User: What surface of the target does this binder cover?

Advisor: The target is the flagellar assembly factor FliW from Thermodesulforhabdus norvegica. The binder, an 82-residue minibinder, lays two helices across a largely hydrophobic patch of strands, neighbouring loops and a bit of helix, with polar and charged residues around the rim. All structures and outcomes here are computed predictions, unverified by measurement.

User: These are the sequences.

Target: MKIETTRFGIIEVADDRVITFPWGIPGFENVKRYVLIDHKDTPFRWLQAVDEPSLAFVVCPPEIIGIQYNIPAEKLEPLEAENQEDAVVMTLISFDREKNIIRFHIRSPLIFSLSNRKAYQWTMDAGEVKKYVNLPEGMEWQDIHVE

Starting binder: SKTEREKVLEILLDIVREMGFSAEQIKDIVAQLVPFFGQLSDDPEERKRIRDIGIEFLEEEAEGSDDPEDYEIIMEQVRRLL

Take the starting binder as the reference, meaning the best design so far. Is the Asp14Arg/Gln25Glu variant a stronger or weaker binder?

Advisor: Weaker, by prediction. On the binder's first helix, Asp14 hydrogen-bonds to target His39 and forms a salt bridge with Lys40. Arginine gives up both and puts a positive charge beside that lysine. On the second helix, Glu25 gains a salt bridge with target Arg97, but the repulsion plausibly outweighs it. The reference stays.

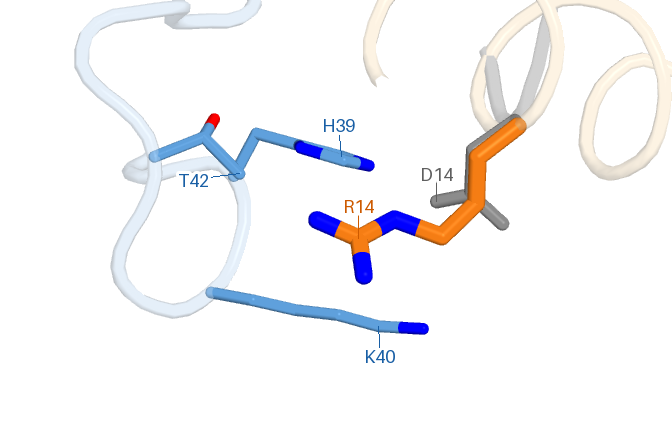
Asp14Arg near target His39, Lys40 and Thr42, with the old side chain gray, the new one orange and target residues blue. Dashes in these pictures mark polar contacts in a single prediction; only those that persist from model to model count as bonds in the text.

User: How does Asp14His/Leu33Phe alter the way the binder recognises the target?

Advisor: Predicted recognition worsens greatly, and the model cannot place the binder reliably. Histidine removes the negative charge facing target Lys40, while phenylalanine may crowd the spot where binder Leu33, on the second helix, meets target Ile102 and Phe104. Either could be responsible.

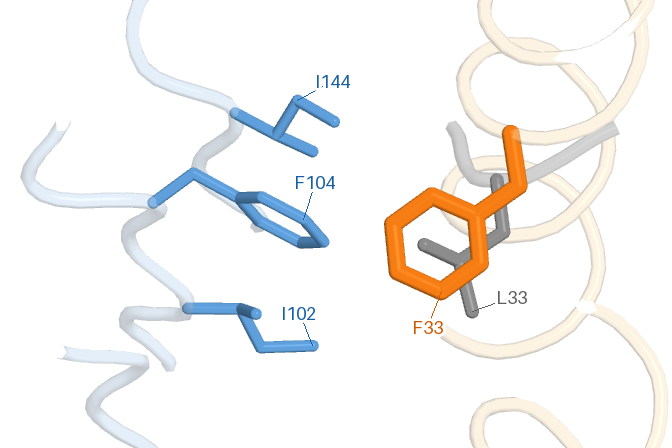
Leu33Phe with target Ile102, Phe104 and Ile144.

User: Does Val8His/Val16Ile make this a weaker binder?

Advisor: No, a stronger one in the model, and it becomes the reference. Both first-helix positions keep their partners: His8 rests against target Ile64, and Ile16 against Phe95. Elsewhere, new contacts include binder Leu12 with target Ile102 and a hydrogen bond from binder Gln32 to the Asn100 backbone, although binder Phe36 leaves Met139. The larger side chains may seat the helices slightly differently, but neither can be credited alone.

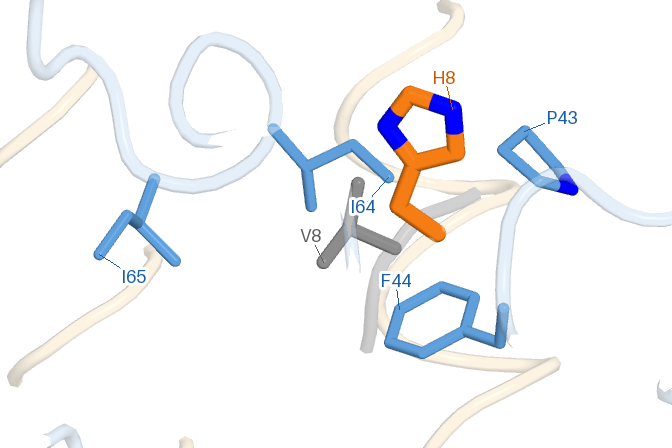
Val8His with target Pro43, Phe44, Ile64 and Ile65.

User: Which direction does binding move with Ile15Arg/Asp28Asn?

Advisor: Steeply downward in the prediction, with no dependable bound arrangement. Binder Ile15 nestles among target His39, Phe44, Trp46 and Val58, a mostly nonpolar pocket where a charge would probably be costly to bury. Asparagine also neutralises the second helix's Asp28, which hydrogen-bonds to target Asn100.

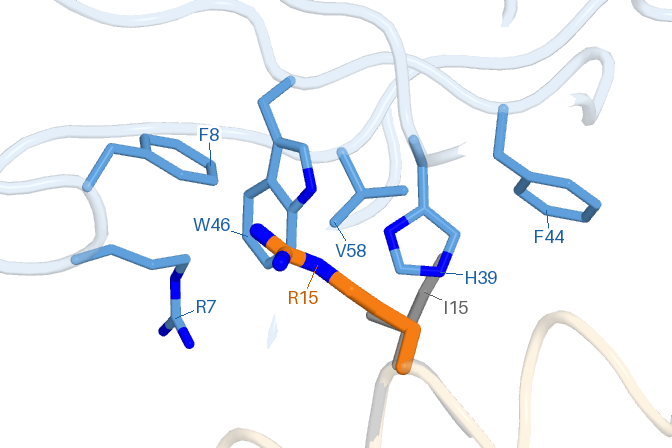
Ile15Arg laid onto the earlier design's pose, with target Arg7, Phe8, His39, Phe44, Trp46 and Val58.

User: Which better describes Glu18Gly/Ile29Phe: a stronger binder than the reference, or a weaker one?

Advisor: A stronger binder, as modelled, so both substitutions carry forward into the new reference. On the second helix, Ile29 only grazes the target, whereas Phe29 lies against target Phe95, Asn100, Ile101 and Ile102. Gly18 gives up the glutamate's salt bridge with target Lys40 and its backbone hydrogen bond with Arg7. The ring filling underused space is the likelier source of the gain, though the two changes arrive together.

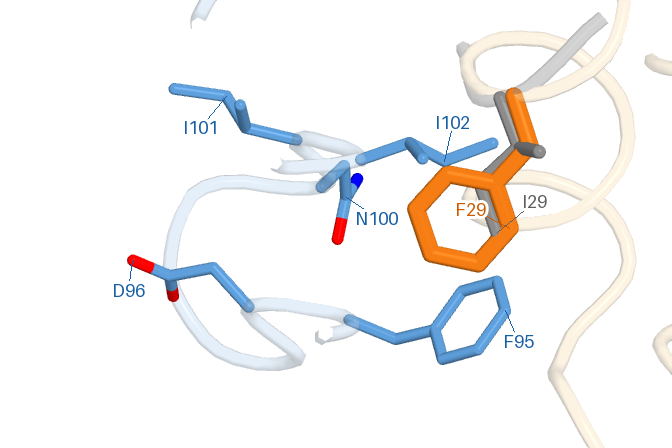
Ile29Phe with target Phe95, Asp96, Asn100, Ile101 and Ile102.

User: Is the Ile16Met/Gln39Phe variant stronger or weaker than this reference?

Advisor: Neither; it is predicted to be about on par, so the reference stands. Met16 meets target Phe95 just as isoleucine does. Binder Gln39, late in the second helix, only brushes target Met139 and Asp143, and phenylalanine there settles against Gly138 and Met139. That added contact at the edge brings no evident benefit.

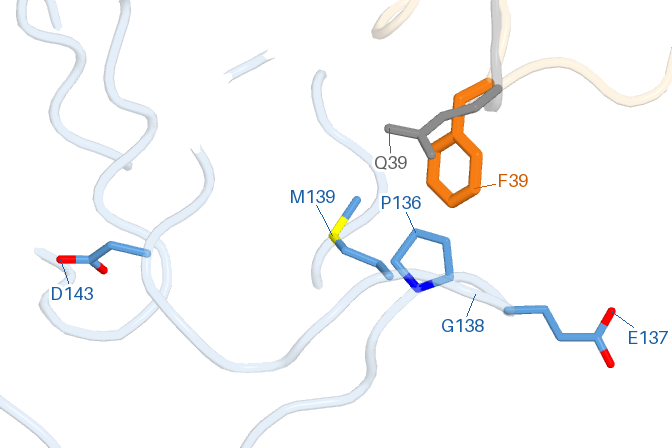
Gln39Phe with target Pro136, Glu137, Gly138, Met139 and Asp143.

User: How does Phe37Met/Leu40Ile alter recognition?

Advisor: Computed recognition is essentially unchanged, and the variant is not kept. On the second helix, Phe37 scarcely reaches target Ile64, and methionine makes no lasting contact. Ile40 keeps the leucine's contact with target Ile65 but loses Met139. Binder Leu12 also slips off Phe104, and Leu33 off Ile102, so some individual contacts appear dispensable.

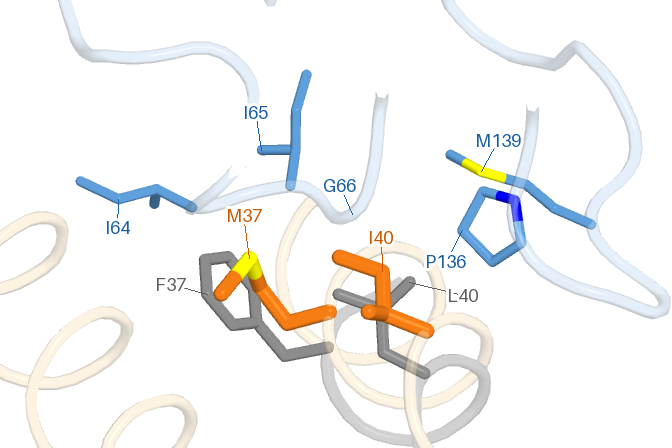
Leu40Ile and Phe37Met with target Ile64, Ile65, Gly66, Pro136 and Met139.

User: Does Phe29Tyr/Gln39Arg weaken the binder?

Advisor: No, predicted binding is about the same, and the reference holds. Tyr29 preserves the phenylalanine's packing and adds a hydrogen bond to the backbone of target Asp96, while Arg39 finds no steady partner. The new bond may merely repay the cost of taking a hydroxyl out of water.

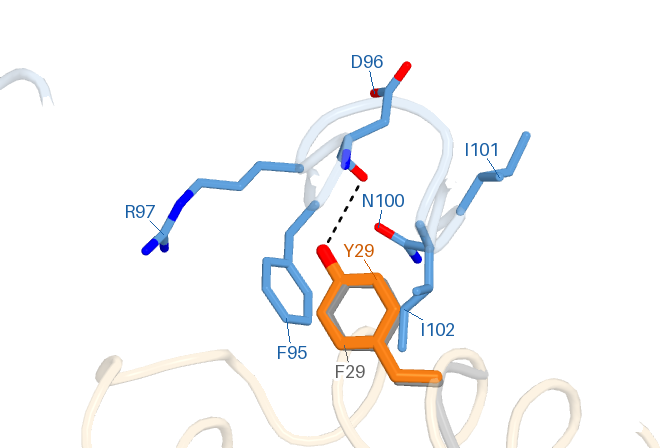
Phe29Tyr with target Phe95, Asp96, Arg97, Asn100, Ile101 and Ile102.

User: Which way does binding move with Leu12Ala/Phe21Leu?

Advisor: Downward, the model suggests. Binder Leu12 reaches from the first helix to target Phe44 and Phe104, and alanine is too short to touch either steadily. In the loop between the helices, Leu21 keeps the phenylalanine's contact with target Arg97 but loses Phe95. Both changes strip packing from aromatic residues, and new contacts by binder Gly20 and Gln32 apparently do not compensate.

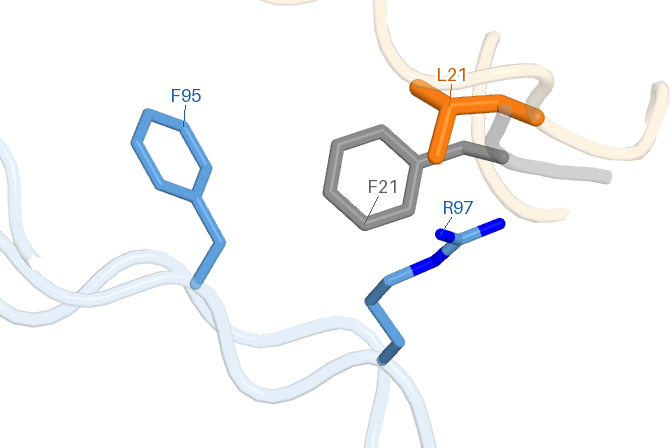
Phe21Leu with target Phe95 and Arg97.

User: Is Ile15Arg/Gly20Val better described as a stronger binder or a weaker one?

Advisor: A much weaker one by prediction, with no trustworthy placement on the target. Loop residue Gly20 hardly touches target Arg97, though valine could strain the turn. Ile15Arg has now accompanied this result with different partners, which points toward the charge in the pocket by target Phe44 and Trp46.

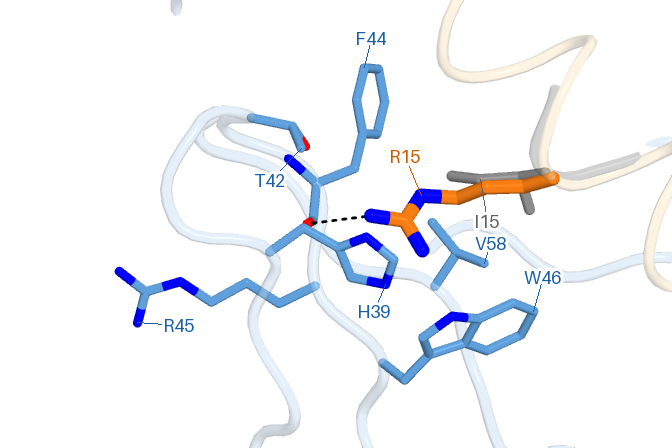
Ile15Arg with target His39, Thr42, Phe44, Arg45, Trp46 and Val58.

User: Does Glu24Arg/Gln39Arg bind more strongly or more weakly than the reference?

Advisor: Neither; the prediction is about level, and nothing carries forward. Position 24, early in the second helix, just skims target Asn100 with either charge. Arg39 this time forms a salt bridge with target Asp143. An exposed ion pair competes with water, which may be why it adds little.

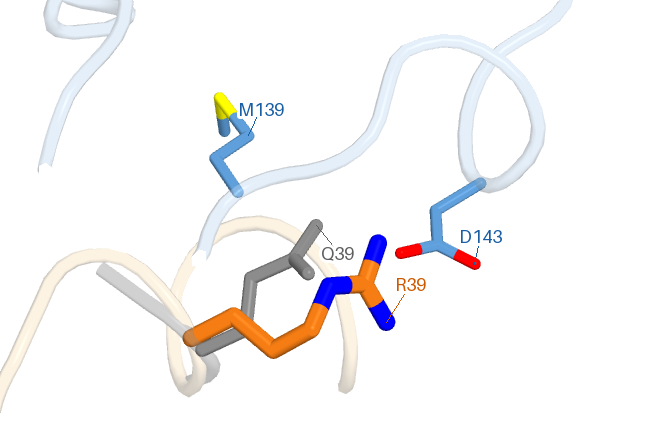
Gln39Arg with target Met139 and Asp143.

User: What does Leu12Ser/Ile15Met do to recognition?

Advisor: Modelled recognition worsens sharply. Met15 retains the isoleucine's partners, target His39, Phe44, Trp46 and Val58. Small, polar Ser12 loses target Phe104 and barely reaches Phe44. As with alanine, a gap beside those rings is the likelier cause, although methionine could also fit less well than its contacts imply.

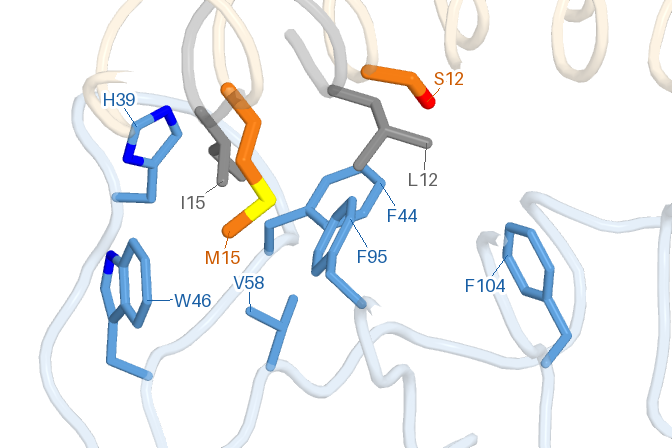
Ile15Met and Leu12Ser with target His39, Phe44, Trp46, Val58, Phe95 and Phe104.

User: Does Phe29Ile/Gln32Asn make this a weaker binder?

Advisor: Yes, far weaker in the prediction. Ile29 keeps only target Ile102 of the ring's partners. Binder Gln32 hydrogen-bonds to the backbone of target Asn100 and Ile102, and the shorter asparagine loses those bonds. The second helix thus seems to loosen at neighbouring points, and binder Asp14 also loses its bond to target His39.

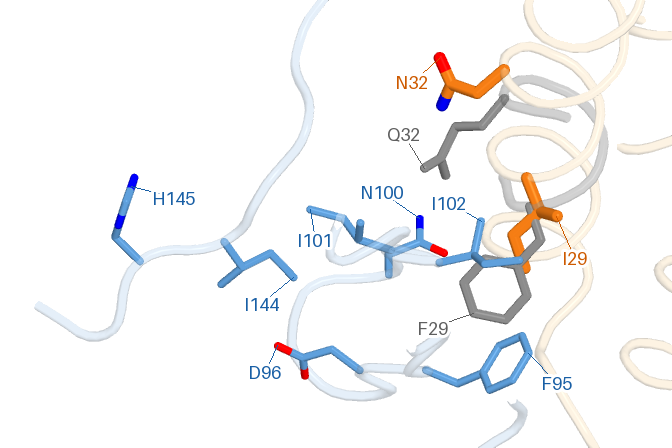
Phe29Ile and Gln32Asn with target Phe95, Asp96, Asn100, Ile101, Ile102, Ile144 and His145.

User: Where does binding go with Gln25Asp/Leu40Phe?

Advisor: Downward, as computed. Binder Gln25 hydrogen-bonds to the backbone of target Arg97. The shorter aspartate bonds to Asn100 instead, and binder Asp28 loses its own bond to that residue. Phe40 keeps target Ile65 and Met139 and adds Pro136. The disturbed polar network may explain the drop, but the bulkier ring cannot be excluded.

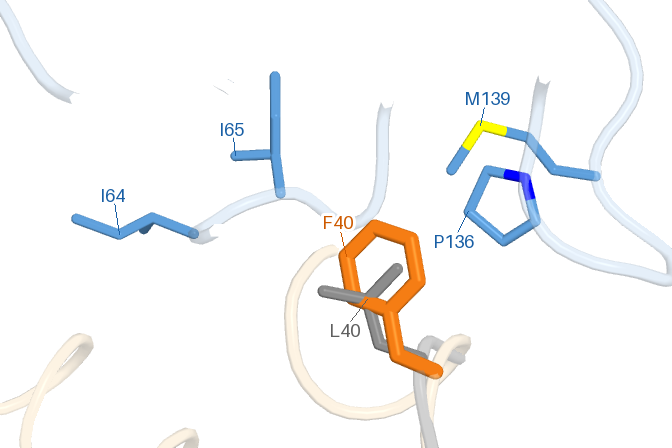
Leu40Phe with target Ile64, Ile65, Pro136 and Met139.

User: Which describes Ser1His/Phe36Leu, stronger or weaker?

Advisor: Neither; it is expected to bind equivalently, leaving the reference in place. The binder's first residue has no stable target contact in either form. On the second helix, Leu36 keeps target Phe104, gives up Ile65 and Met139, and picks up Ile144, while binder Phe37 now meets Ile64. A ring seems optional at position 36.

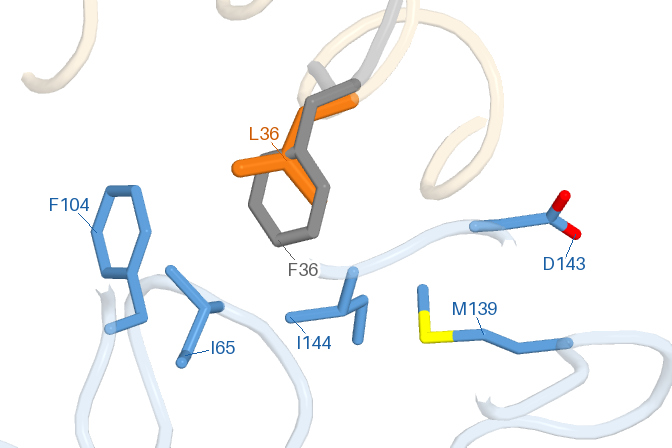
Phe36Leu with target Ile65, Phe104, Met139, Asp143 and Ile144.

User: Is the His8Ile/Leu12Asp variant stronger or weaker than the reference?

Advisor: Far weaker by prediction, and its position on the target becomes uncertain. Isoleucine is a chemically reasonable neighbour for target Ile64, which binder His8 touches. Aspartate, however, would put a charge where Leu12 meets target Phe44 and Phe104. It is the stronger suspect, since every variant replacing that leucine has lost ground.

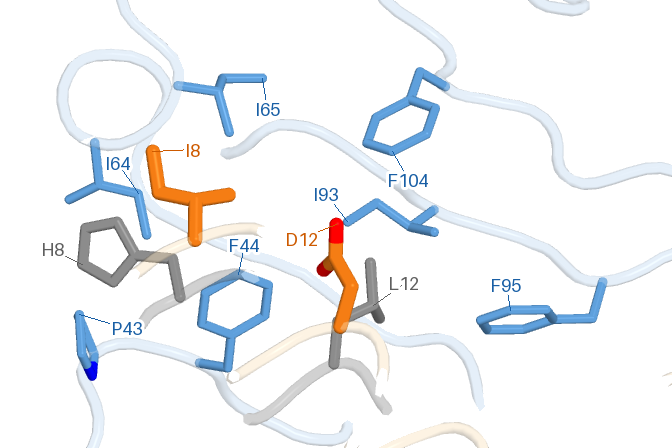
His8Ile and Leu12Asp with target Pro43, Phe44, Ile64, Ile65, Ile93, Phe95 and Phe104.

User: How does Asp28Asn/Phe29Ile alter the way the binder recognises the target?

Advisor: Predicted recognition worsens greatly. Asn28 leaves target Asn100 for Glu147, at the chain's end, and Ile29 touches Ile102 and Val146 but loses Phe95, Asn100 and Ile101. Binder Asp14, Met19 and Gln25 also lose their respective links to target His39, Trp46 and Arg97. Both variants that restore Ile29 fall far, which supports a role for the ring, though Asp28Asn has also appeared in another large drop.

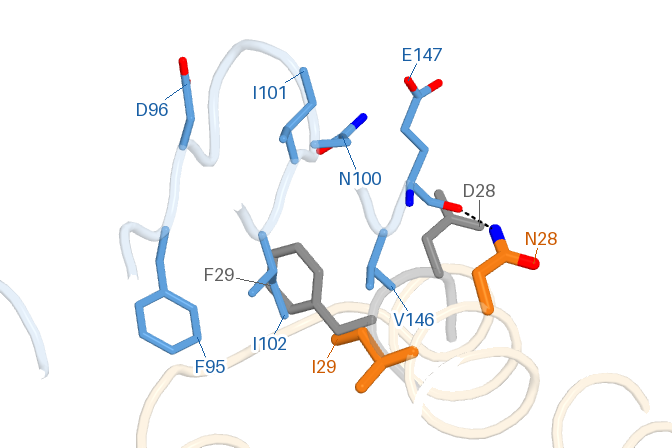
Phe29Ile and Asp28Asn with target Phe95, Asp96, Asn100, Ile101, Ile102, Val146 and Glu147.

User: Which design is best overall?

Advisor: The one carrying Val8His/Val16Ile/Glu18Gly/Ile29Phe. It is predicted to bind far better than the starting binder, with a confidently modelled interface.

Final binder: SKTEREKHLEILLDIIRGMGFSAEQIKDFVAQLVPFFGQLSDDPEERKRIRDIGIEFLEEEAEGSDDPEDYEIIMEQVRRLL

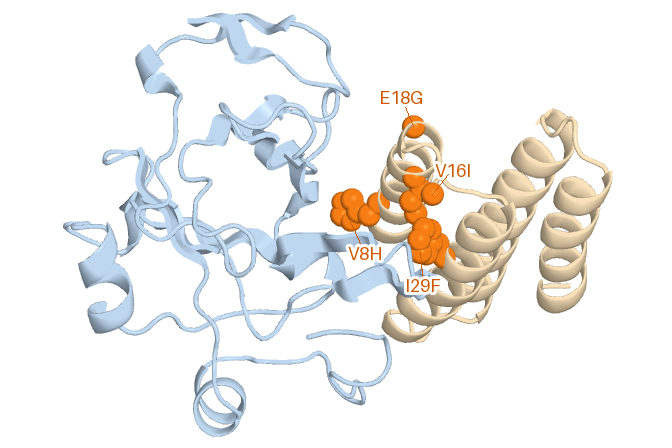
The whole final complex, with the target pale blue, the binder pale orange and side chains that differ from the start as orange spheres.

User: What does this target want from a binder?

Advisor: The predictions favor a well-filled hydrophobic centre, with the caveat that substitutions come in pairs and individual roles are inferred. On the binder's first helix, that means leucine at 12 against target Phe44 and Phe104, and isoleucine at 15 in the pocket by Trp46 and Val58. Target Phe95 is covered by isoleucine or methionine at 16, together with Met19 and Phe21. On the second helix, an aromatic ring at 29, phenylalanine or tyrosine, spans target Phe95 and Ile102, with Leu33 nearby.

Around the rim, they favor an acid at binder position 14 facing target His39 and Lys40. They also favor keeping binder Gln25, Asp28 and Gln32, whose hydrogen bonds reach the target from Arg97 to Ile102. Binder positions 1, 24, 37 and 39 look permissive, and 36 accepts leucine.

The things to avoid are charge at 12 or 15, a small side chain at 12, a positive charge beside target Lys40, loss of the ring at 29, and shortening the glutamines at 25 and 32. Extra contacts from position 39, at the edge, bring no predicted gain.